# Designing a nanobody against the sensory transduction protein regX3

The target was regX3 from Bacillota, possibly a single domain of it: MKELLSRVNALIRRAYGQTEDKQLSFGGIVINTATRTVTRNGEKVMLAQREFDLLVYLCRNRNTAIPKEKLLSEVWGAFSEVEPSTLTVHIRWLREKLEDDPASPKYIKTVWRLGYMLEVDE

The starting nanobody, numbered sequentially along the chain: EVQLVESGGGLVQAGGSLGLSCSASGLTSSINTMGWYRQAPGKQREFVARILIVGLTKYADTVKGRFTISRDNAKNTVYLQMNSLKPEDTAVYYCSSKSIGSPRYWGQGTLVTVSS

Predicted complex (target, then binder):
Amino acid sequence: MKELLSRVNALIRRAYGQTEDKQLSFGGIVINTATRTVTRNGEKVMLAQREFDLLVYLCRNRNTAIPKEKLLSEVWGAFSEVEPSTLTVHIRWLREKLEDDPASPKYIKTVWRLGYMLEVDE
Amino acid sequence: EVQLVESGGGLVQAGGSLGLSCSASGLTSSINTMGWYRQAPGKQREFVARILIVGLTKYADTVKGRFTISRDNAKNTVYLQMNSLKPEDTAVYYCSSKSIGSPRYWGQGTLVTVSS
């Protein structure tokens, strides 16, 4: 049962994400989803597991504001008992590691009364 | 199947106005960003404007103050009101929609020609 569900989920992820997912980049930041590595201007950036998962989810949905509840359920799981402040802290950690000025972020933006967005010029 | 259908393009004199609309169907999420891009002959497609589900807008510098984007969330329709049109605004205008968990979708485009 567990193996079958894992196979189904992997198949869905491949079909859905195939065109966008292997390597993601923005603003000198390169994310390799296969090796789970991030570089910023060529220098390795160490992210915790949930920091990486959050960054990838934002990047796959770039230029679209994502509600806090959706981010919590997609990154930490639909049945997790994680408090909303956990998301806020992880957003702060990502900004500290990836933004030139974490207090005035260029990419990882707050959308008041909704959630967060990774916004890049296209 | 996601479909974006633009309308409102045409020929207009410089200094004139034109309103575009784009109706979206088949969207997989009610939370989406809709917007407009344009492509002039021999040029790369460029950003014009986008509007978030909460109504927050962003414009290219070249159109600020002249163009206004708006949306009707109940109808999944986005509008672009273009005022004070210039010959350099001549392009095919494309509607775009990006929903959570989906790729970006594009309409077929509608031609806007601004004559001097």

All structures and binding outcomes here were computed, and none has been tested by experiment.

Trial 1. For the I31L and G101L variant, predicted binding fell below that of the starting design, which remained the running best. In the binder's CDR1, Ile31 had rested against the target's Pro67, and in CDR3 the backbone of Gly101 had hydrogen-bonded to the target's Asn61. The variant could not be placed reliably, so neither leucine could be singled out.

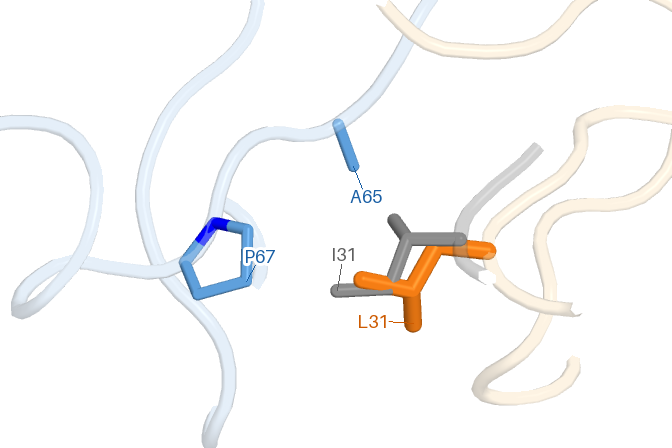
I31L near the target's Ala65 and Pro67, with the old side chain gray, the new one orange and target residues blue. Throughout, dashed lines are the polar contacts of just the one model drawn; the text counts only contacts that most of the models share.

Trial 2. Together, T33L, I100Y, G101F and S102W produced much weaker predicted binding. The binder's Thr33, in CDR1, had hydrogen-bonded to the backbone of the target's Asn63, and Ile100 had packed against the target's Ile66. Leucine cannot supply that bond, and three consecutive aromatics may have crowded CDR3, but no dependable pose emerged to show it.

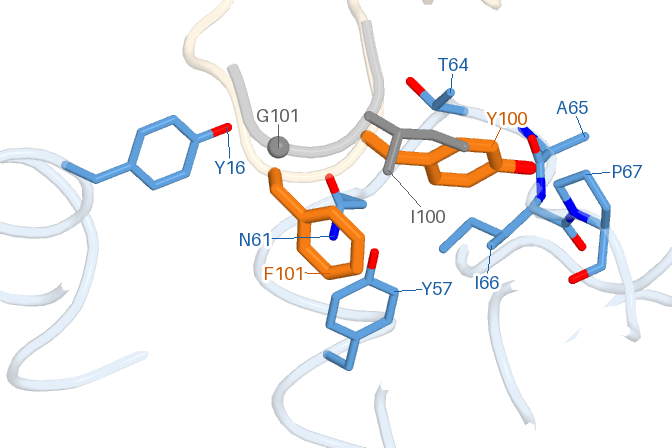
I100Y and G101F laid onto the earlier pose, near the target's Asn61, Ile66 and Pro67.

Trial 3. The CDR2 changes L52Y and K58R were expected to leave the binder far better able to bind, and the variant became the running best. Leu52 had touched the target's Val111 and Met117. Tyr52 kept Met117, reached Asn63 and Glu119, and hydrogen-bonded to the latter, suggesting that a ring with a polar tip suited this mixed surface. Arg58 traded the lysine's salt bridge to the target's Asp121 for one to Glu119, despite the like charge of Lys109 nearby. The binder's Arg50 also gained a salt bridge to the target's Glu122.

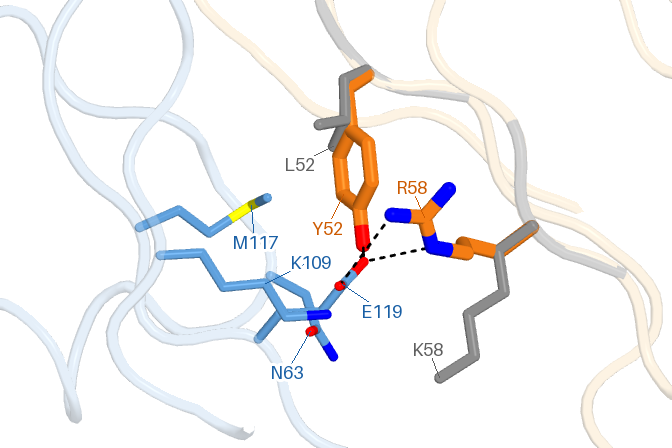
L52Y and K58R with the target's Asn63, Lys109, Met117 and Glu119, the old binder laid onto the new pose.

Trial 4. With N32H, Y52M, G101Y and Y105K, the prediction was a large loss relative to the running best. The pose shifted. Met52 lay against the target's Ala65, Val111 and Met117 but lacked the tyrosine's hydrogen bond, while Lys105 gave up the hold that Tyr105 had on the target's Asn9 and Arg13. Tyr101 leaned on the target's Lys70 in place of the backbone bond to Asn61, and position 32 made no lasting contact either way. The new packing apparently did not repay the lost polar contacts.

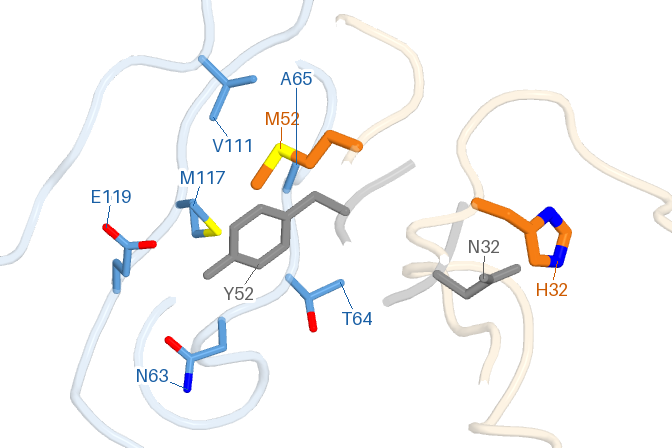
Y52M and N32H near the target's Asn63, Ala65, Val111, Met117 and Glu119.

Trial 5. R50N and K98N gave far weaker modelled binding, with no trustworthy pose. Arg50 in CDR2 had paired with the target's Glu119 and Glu122 and bonded to the backbone of Val120, while Lys98 in CDR3 had hydrogen-bonded to the target's Asn61. Asparagine is shorter and neutral, so it probably lacked the reach and charge for that acidic stretch.

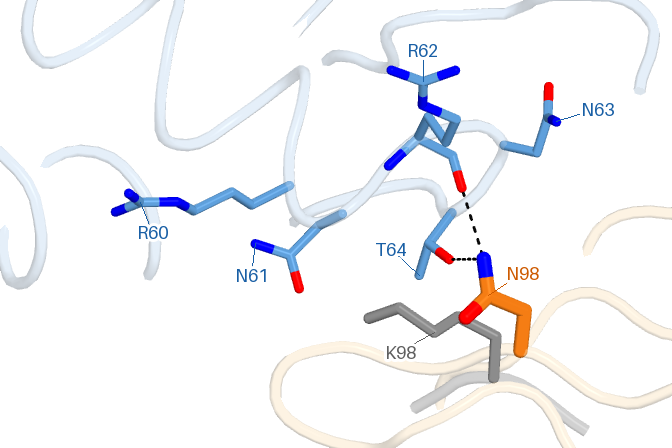
K98N beside the target's segment from Arg60 to Thr64.

Trial 6. V54I and G101D were predicted to make the binder better able to bind, and both were carried forward. Asp101 kept the backbone bond to the target's Asn61, packed against and hydrogen-bonded to Tyr57, and formed a salt bridge with Lys70, although Glu74 lay close. In CDR2, Ile54 retained the target's Val111 but lost Leu114. The contacts pointed toward the aspartate, though the two changes were not tested apart.

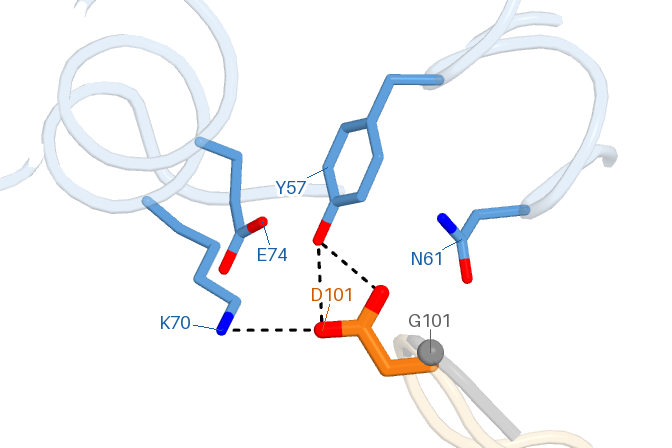
G101D among the target's Tyr57, Asn61, Lys70 and Glu74.

Trial 7. For T33D, R50K, R58K and K98V, computed binding dropped far below the running best, and the pose was unresolved. The lysines preserved the charge facing the target's Glu119 and Glu122, but not arginine's broad hydrogen-bonding group. Asp33 put an acid beside the target's Asn63 backbone, and Val98 could not replace the lysine's bond to Asn61. Any of these could have contributed.

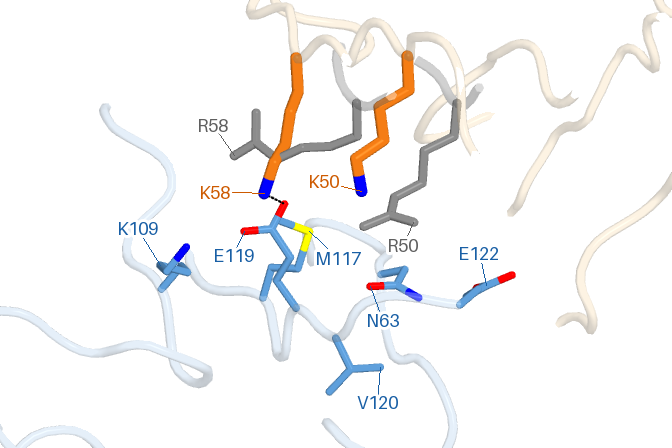
R50K and R58K near the target's Asn63, Lys109, Glu119 and Glu122.

Trial 8. R58G and I100Q led to much weaker predicted binding. Glycine removed the side chain that had paired with the target's Glu119, and glutamine placed a polar amide where Ile100 had met the target's Ile66. Both were plausible costs, but the model settled on no convincing arrangement.

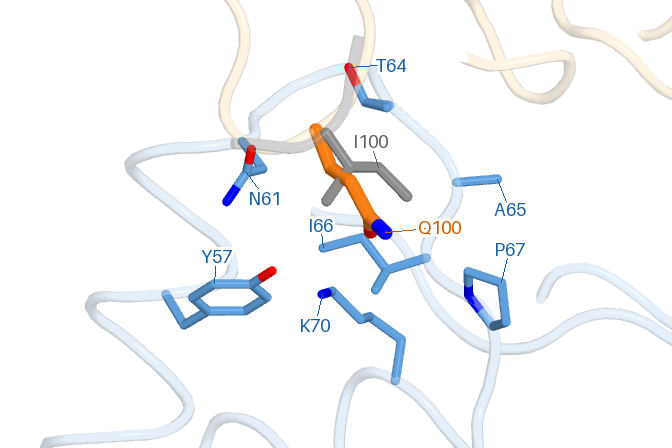
I100Q near the target's Thr64, Ile66 and Pro67.

Trial 9. T28V, S30D, T33H and R104Q were expected to improve the binder's hold, and all four entered the running best. His33 kept the bond to the backbone of the target's Asn63, and also packed against and hydrogen-bonded to Thr64. The other three positions had no persistent contact before or after. As the pose shifted, the binder's Asn32 engaged the target's Thr64 and Ala65, and Tyr52 bonded to the Asn63 backbone. Among the losses were the Ile31 contact with the target's Pro67 and the Arg50 bridge to its Glu119. A closer fit along the target's loop may have outweighed them.

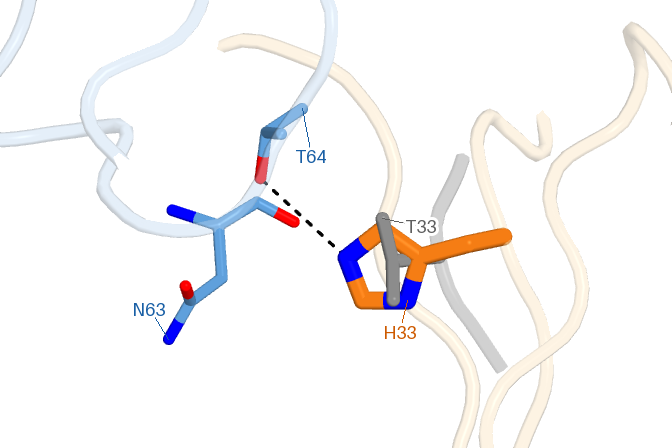
T33H beside the target's Asn63 and Thr64.

Trial 10. For N32Q and Y52D, the predicted result was a loss against the running best. The pose moved, and the longer Gln32 still touched the target's Thr64 but missed the bond to the Ala65 backbone. Asp52 made no stable contact, whereas the tyrosine had covered the target's Asn63, Thr64, Ala65 and Met117. Arg50 regained its bridge to the target's Glu119, apparently too little to compensate.

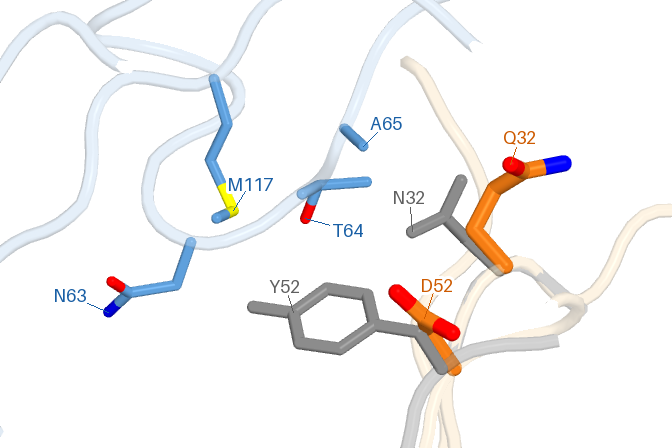
Y52D and N32Q with the target's Asn63, Thr64, Ala65 and Met117.

Trial 11. Y52Q and S99T produced far weaker computed binding. Gln52 hydrogen-bonded to the target's backbone at Asn63 and Ala65 but supplied none of the ring's packing. In CDR3, Thr99 only grazed the target's Asn61, as the serine had. The binder's Tyr37 and Arg50 both let go of the target's Glu122, although Arg58 gained Asp121. Hydrogen bonding alone thus seemed insufficient at position 52.

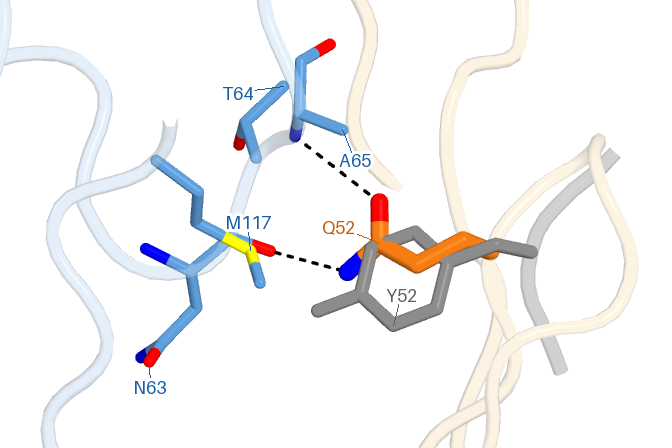
Y52Q with the target's Asn63, Thr64, Ala65 and Met117.

Trial 12. H33T and D101V were predicted to leave the binder much less able to bind. Thr33 held the target's Asn63 backbone but lost Thr64. Val101 kept the packing on the target's Tyr57 and the backbone bond to Asn61, but not the aspartate's side-chain hydrogen bonds or its bridge to Lys70. The binder's Tyr52 also exchanged its bond to the target's Asn63 for one to Glu119. Filling these sites seemed to matter less than supplying their polar partners.

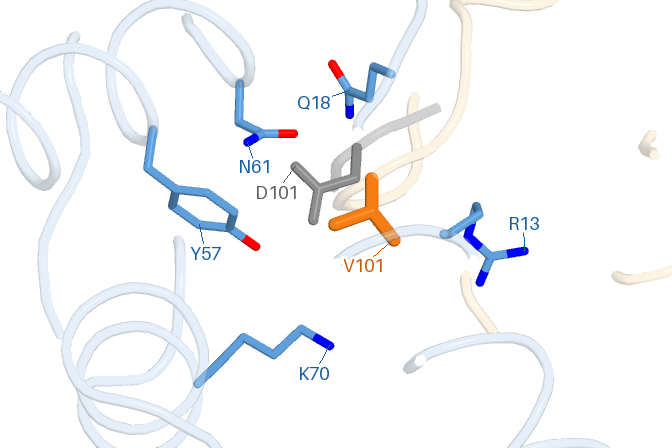
D101V near the target's Tyr57, Asn61 and Lys70, the old binder laid onto the new pose.

Trial 13. With Y52N and D101V, modelled binding fell well short of the running best. No reliable pose was found. The changes removed both the ring spanning the target's Asn63 and Met117 and the carboxylate facing its Lys70, which probably weakened two separate parts of the interface at once.

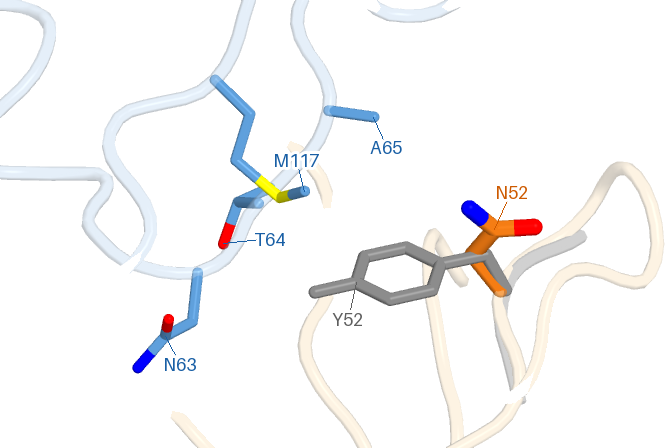
Y52N laid onto the earlier pose, near the target's Asn63, Thr64, Ala65 and Met117.

Trial 14. N32R, Y52L, I100V and D101L gave much weaker predicted binding, again without a credible pose. Arginine was far larger than the asparagine that had fitted against the target's Thr64, and valine offered less surface to its Ile66. Neither leucine could make the side-chain hydrogen bonds of Tyr52 or Asp101. The individual costs could not be separated.

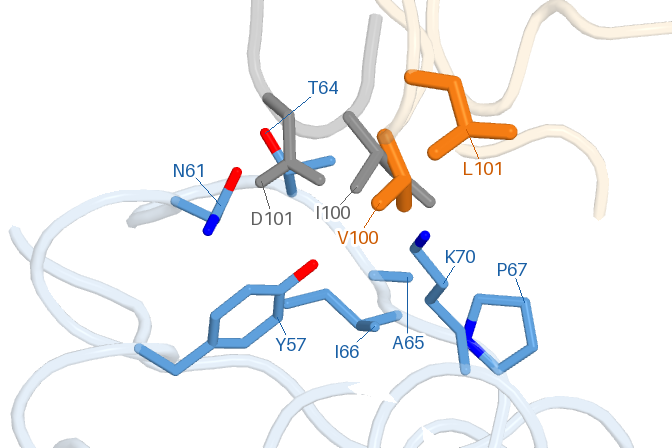
I100V and D101L near the target's Tyr57, Asn61, Ile66 and Lys70.

Trial 15. L56R and D101S were expected to make the binder far less able to bind. In CDR2, Leu56 had just brushed the target's Met117, whereas Arg56 formed a salt bridge with Glu119 but came close to Lys109. Ser101 retained only the backbone bond to the target's Asn61, losing Tyr57 and Lys70. A small neutral hydroxyl appeared to be a poor substitute for the carboxylate, though repulsion at Arg56 may also have counted.

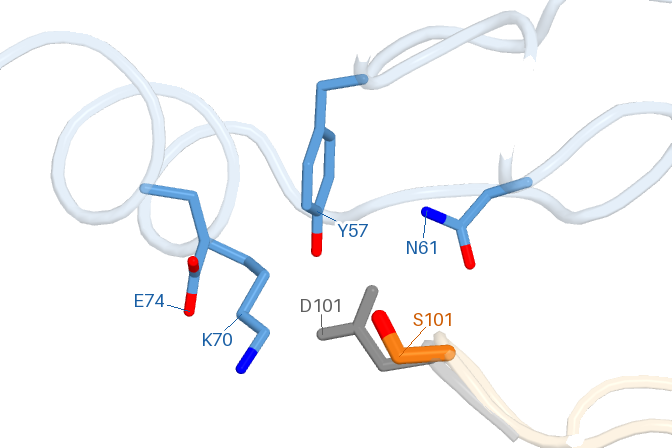
D101S among the target's Tyr57, Asn61, Lys70 and Glu74.

Trial 16. For K98D and D101E, the prediction was a large loss, and the binder could not be positioned with confidence. Lys98 had by then only skimmed the target's Asn61 and Thr64, so its contacts explained little. Glu101 kept the charge, but its extra methylene may have misplaced the carboxylate between the target's Lys70 and Glu74. The charge reversal at position 98 could equally have been responsible.

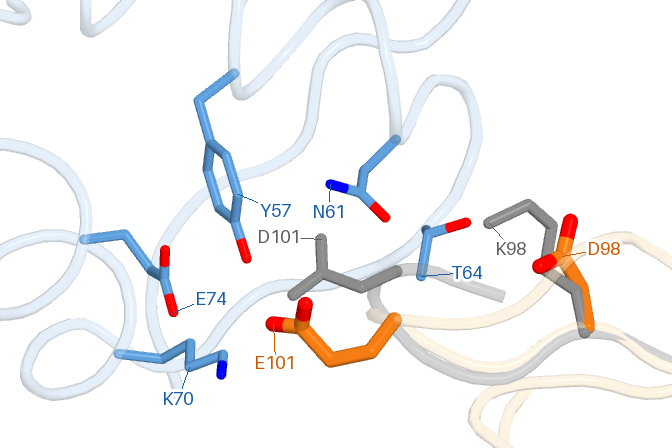
D101E and K98D laid onto the earlier pose, near the target's Tyr57, Asn61, Thr64, Lys70 and Glu74.

Trial 17. Y52L and I100L resulted in far weaker computed binding. Leu100 touched more of the target than isoleucine had, adding Asn61 and Thr64 to Ile66, but Leu52 kept only Met117. The pose shifted, and the binder's Arg50 left the target's Asn63 and Glu122 for Glu119. Losing the tyrosine seemed the likelier cause, with the wider contact at position 100 failing to offset it.

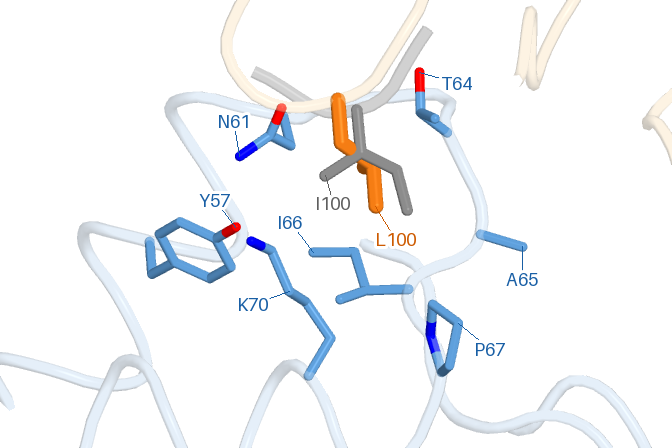
I100L near the target's Asn61, Thr64 and Ile66.

Trial 18. H33D and Y52E were predicted to leave the binder much less able to bind, and no firm pose was obtained. Both rings had packed against the target's Thr64 and hydrogen-bonded to its Asn63 backbone. The acids lacked those flat surfaces and, when ionized, could not donate hydrogen bonds, which may explain the result.

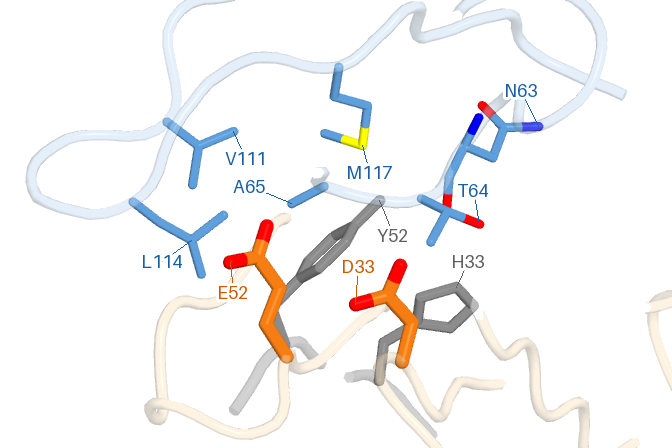
Y52E and H33D near the target's Asn63, Thr64, Ala65 and Met117.

The best design overall was that of trial 9, carrying T28V, S30D, T33H, L52Y, V54I, K58R, G101D and R104Q. It had a confidently modelled interface and was predicted to bind far better than the start.

Its sequence was: EVQLVESGGGLVQAGGSLGLSCSASGLVSDINHMGWYRQAPGKQREFVARIYIIGLTRYADTVKGRFTISRDNAKNTVYLQMNSLKPEDTAVYYCSSKSIDSPQYWGQGTLVTVSS

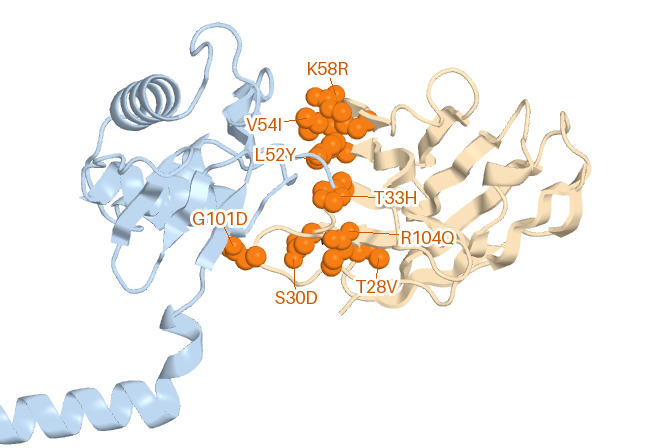
The final complex, with the target pale blue, the binder pale orange and side chains that differ from the start as orange spheres.

The predictions favored side chains that both packed and hydrogen-bonded along the target's loop from Asn63 to Ala65. The binder's Asn32, His33 and Tyr52 did this, with the tyrosine also reaching the target's Met117. At binder position 101 they favored aspartate, engaging the target's Tyr57, Asn61 and Lys70. The target's acidic end was best met by arginines, Arg58 for Glu119 and Arg50 for Glu122, the latter supported by the binder's framework Tyr37. The binder's Ile54 and Ile100 provided hydrophobic contact with the target's Leu114 and Ile66, respectively.

The predictions disfavored variants that put aliphatic, amide or acidic side chains in place of the binder's Tyr52, exchanged Asp101 for a neutral residue or glutamate, placed an acid at position 33, or replaced Arg50, Arg58 or Lys98. Since every trial combined changes, these preferences were inferred from recurring patterns and contacts, and none was established for a single residue alone.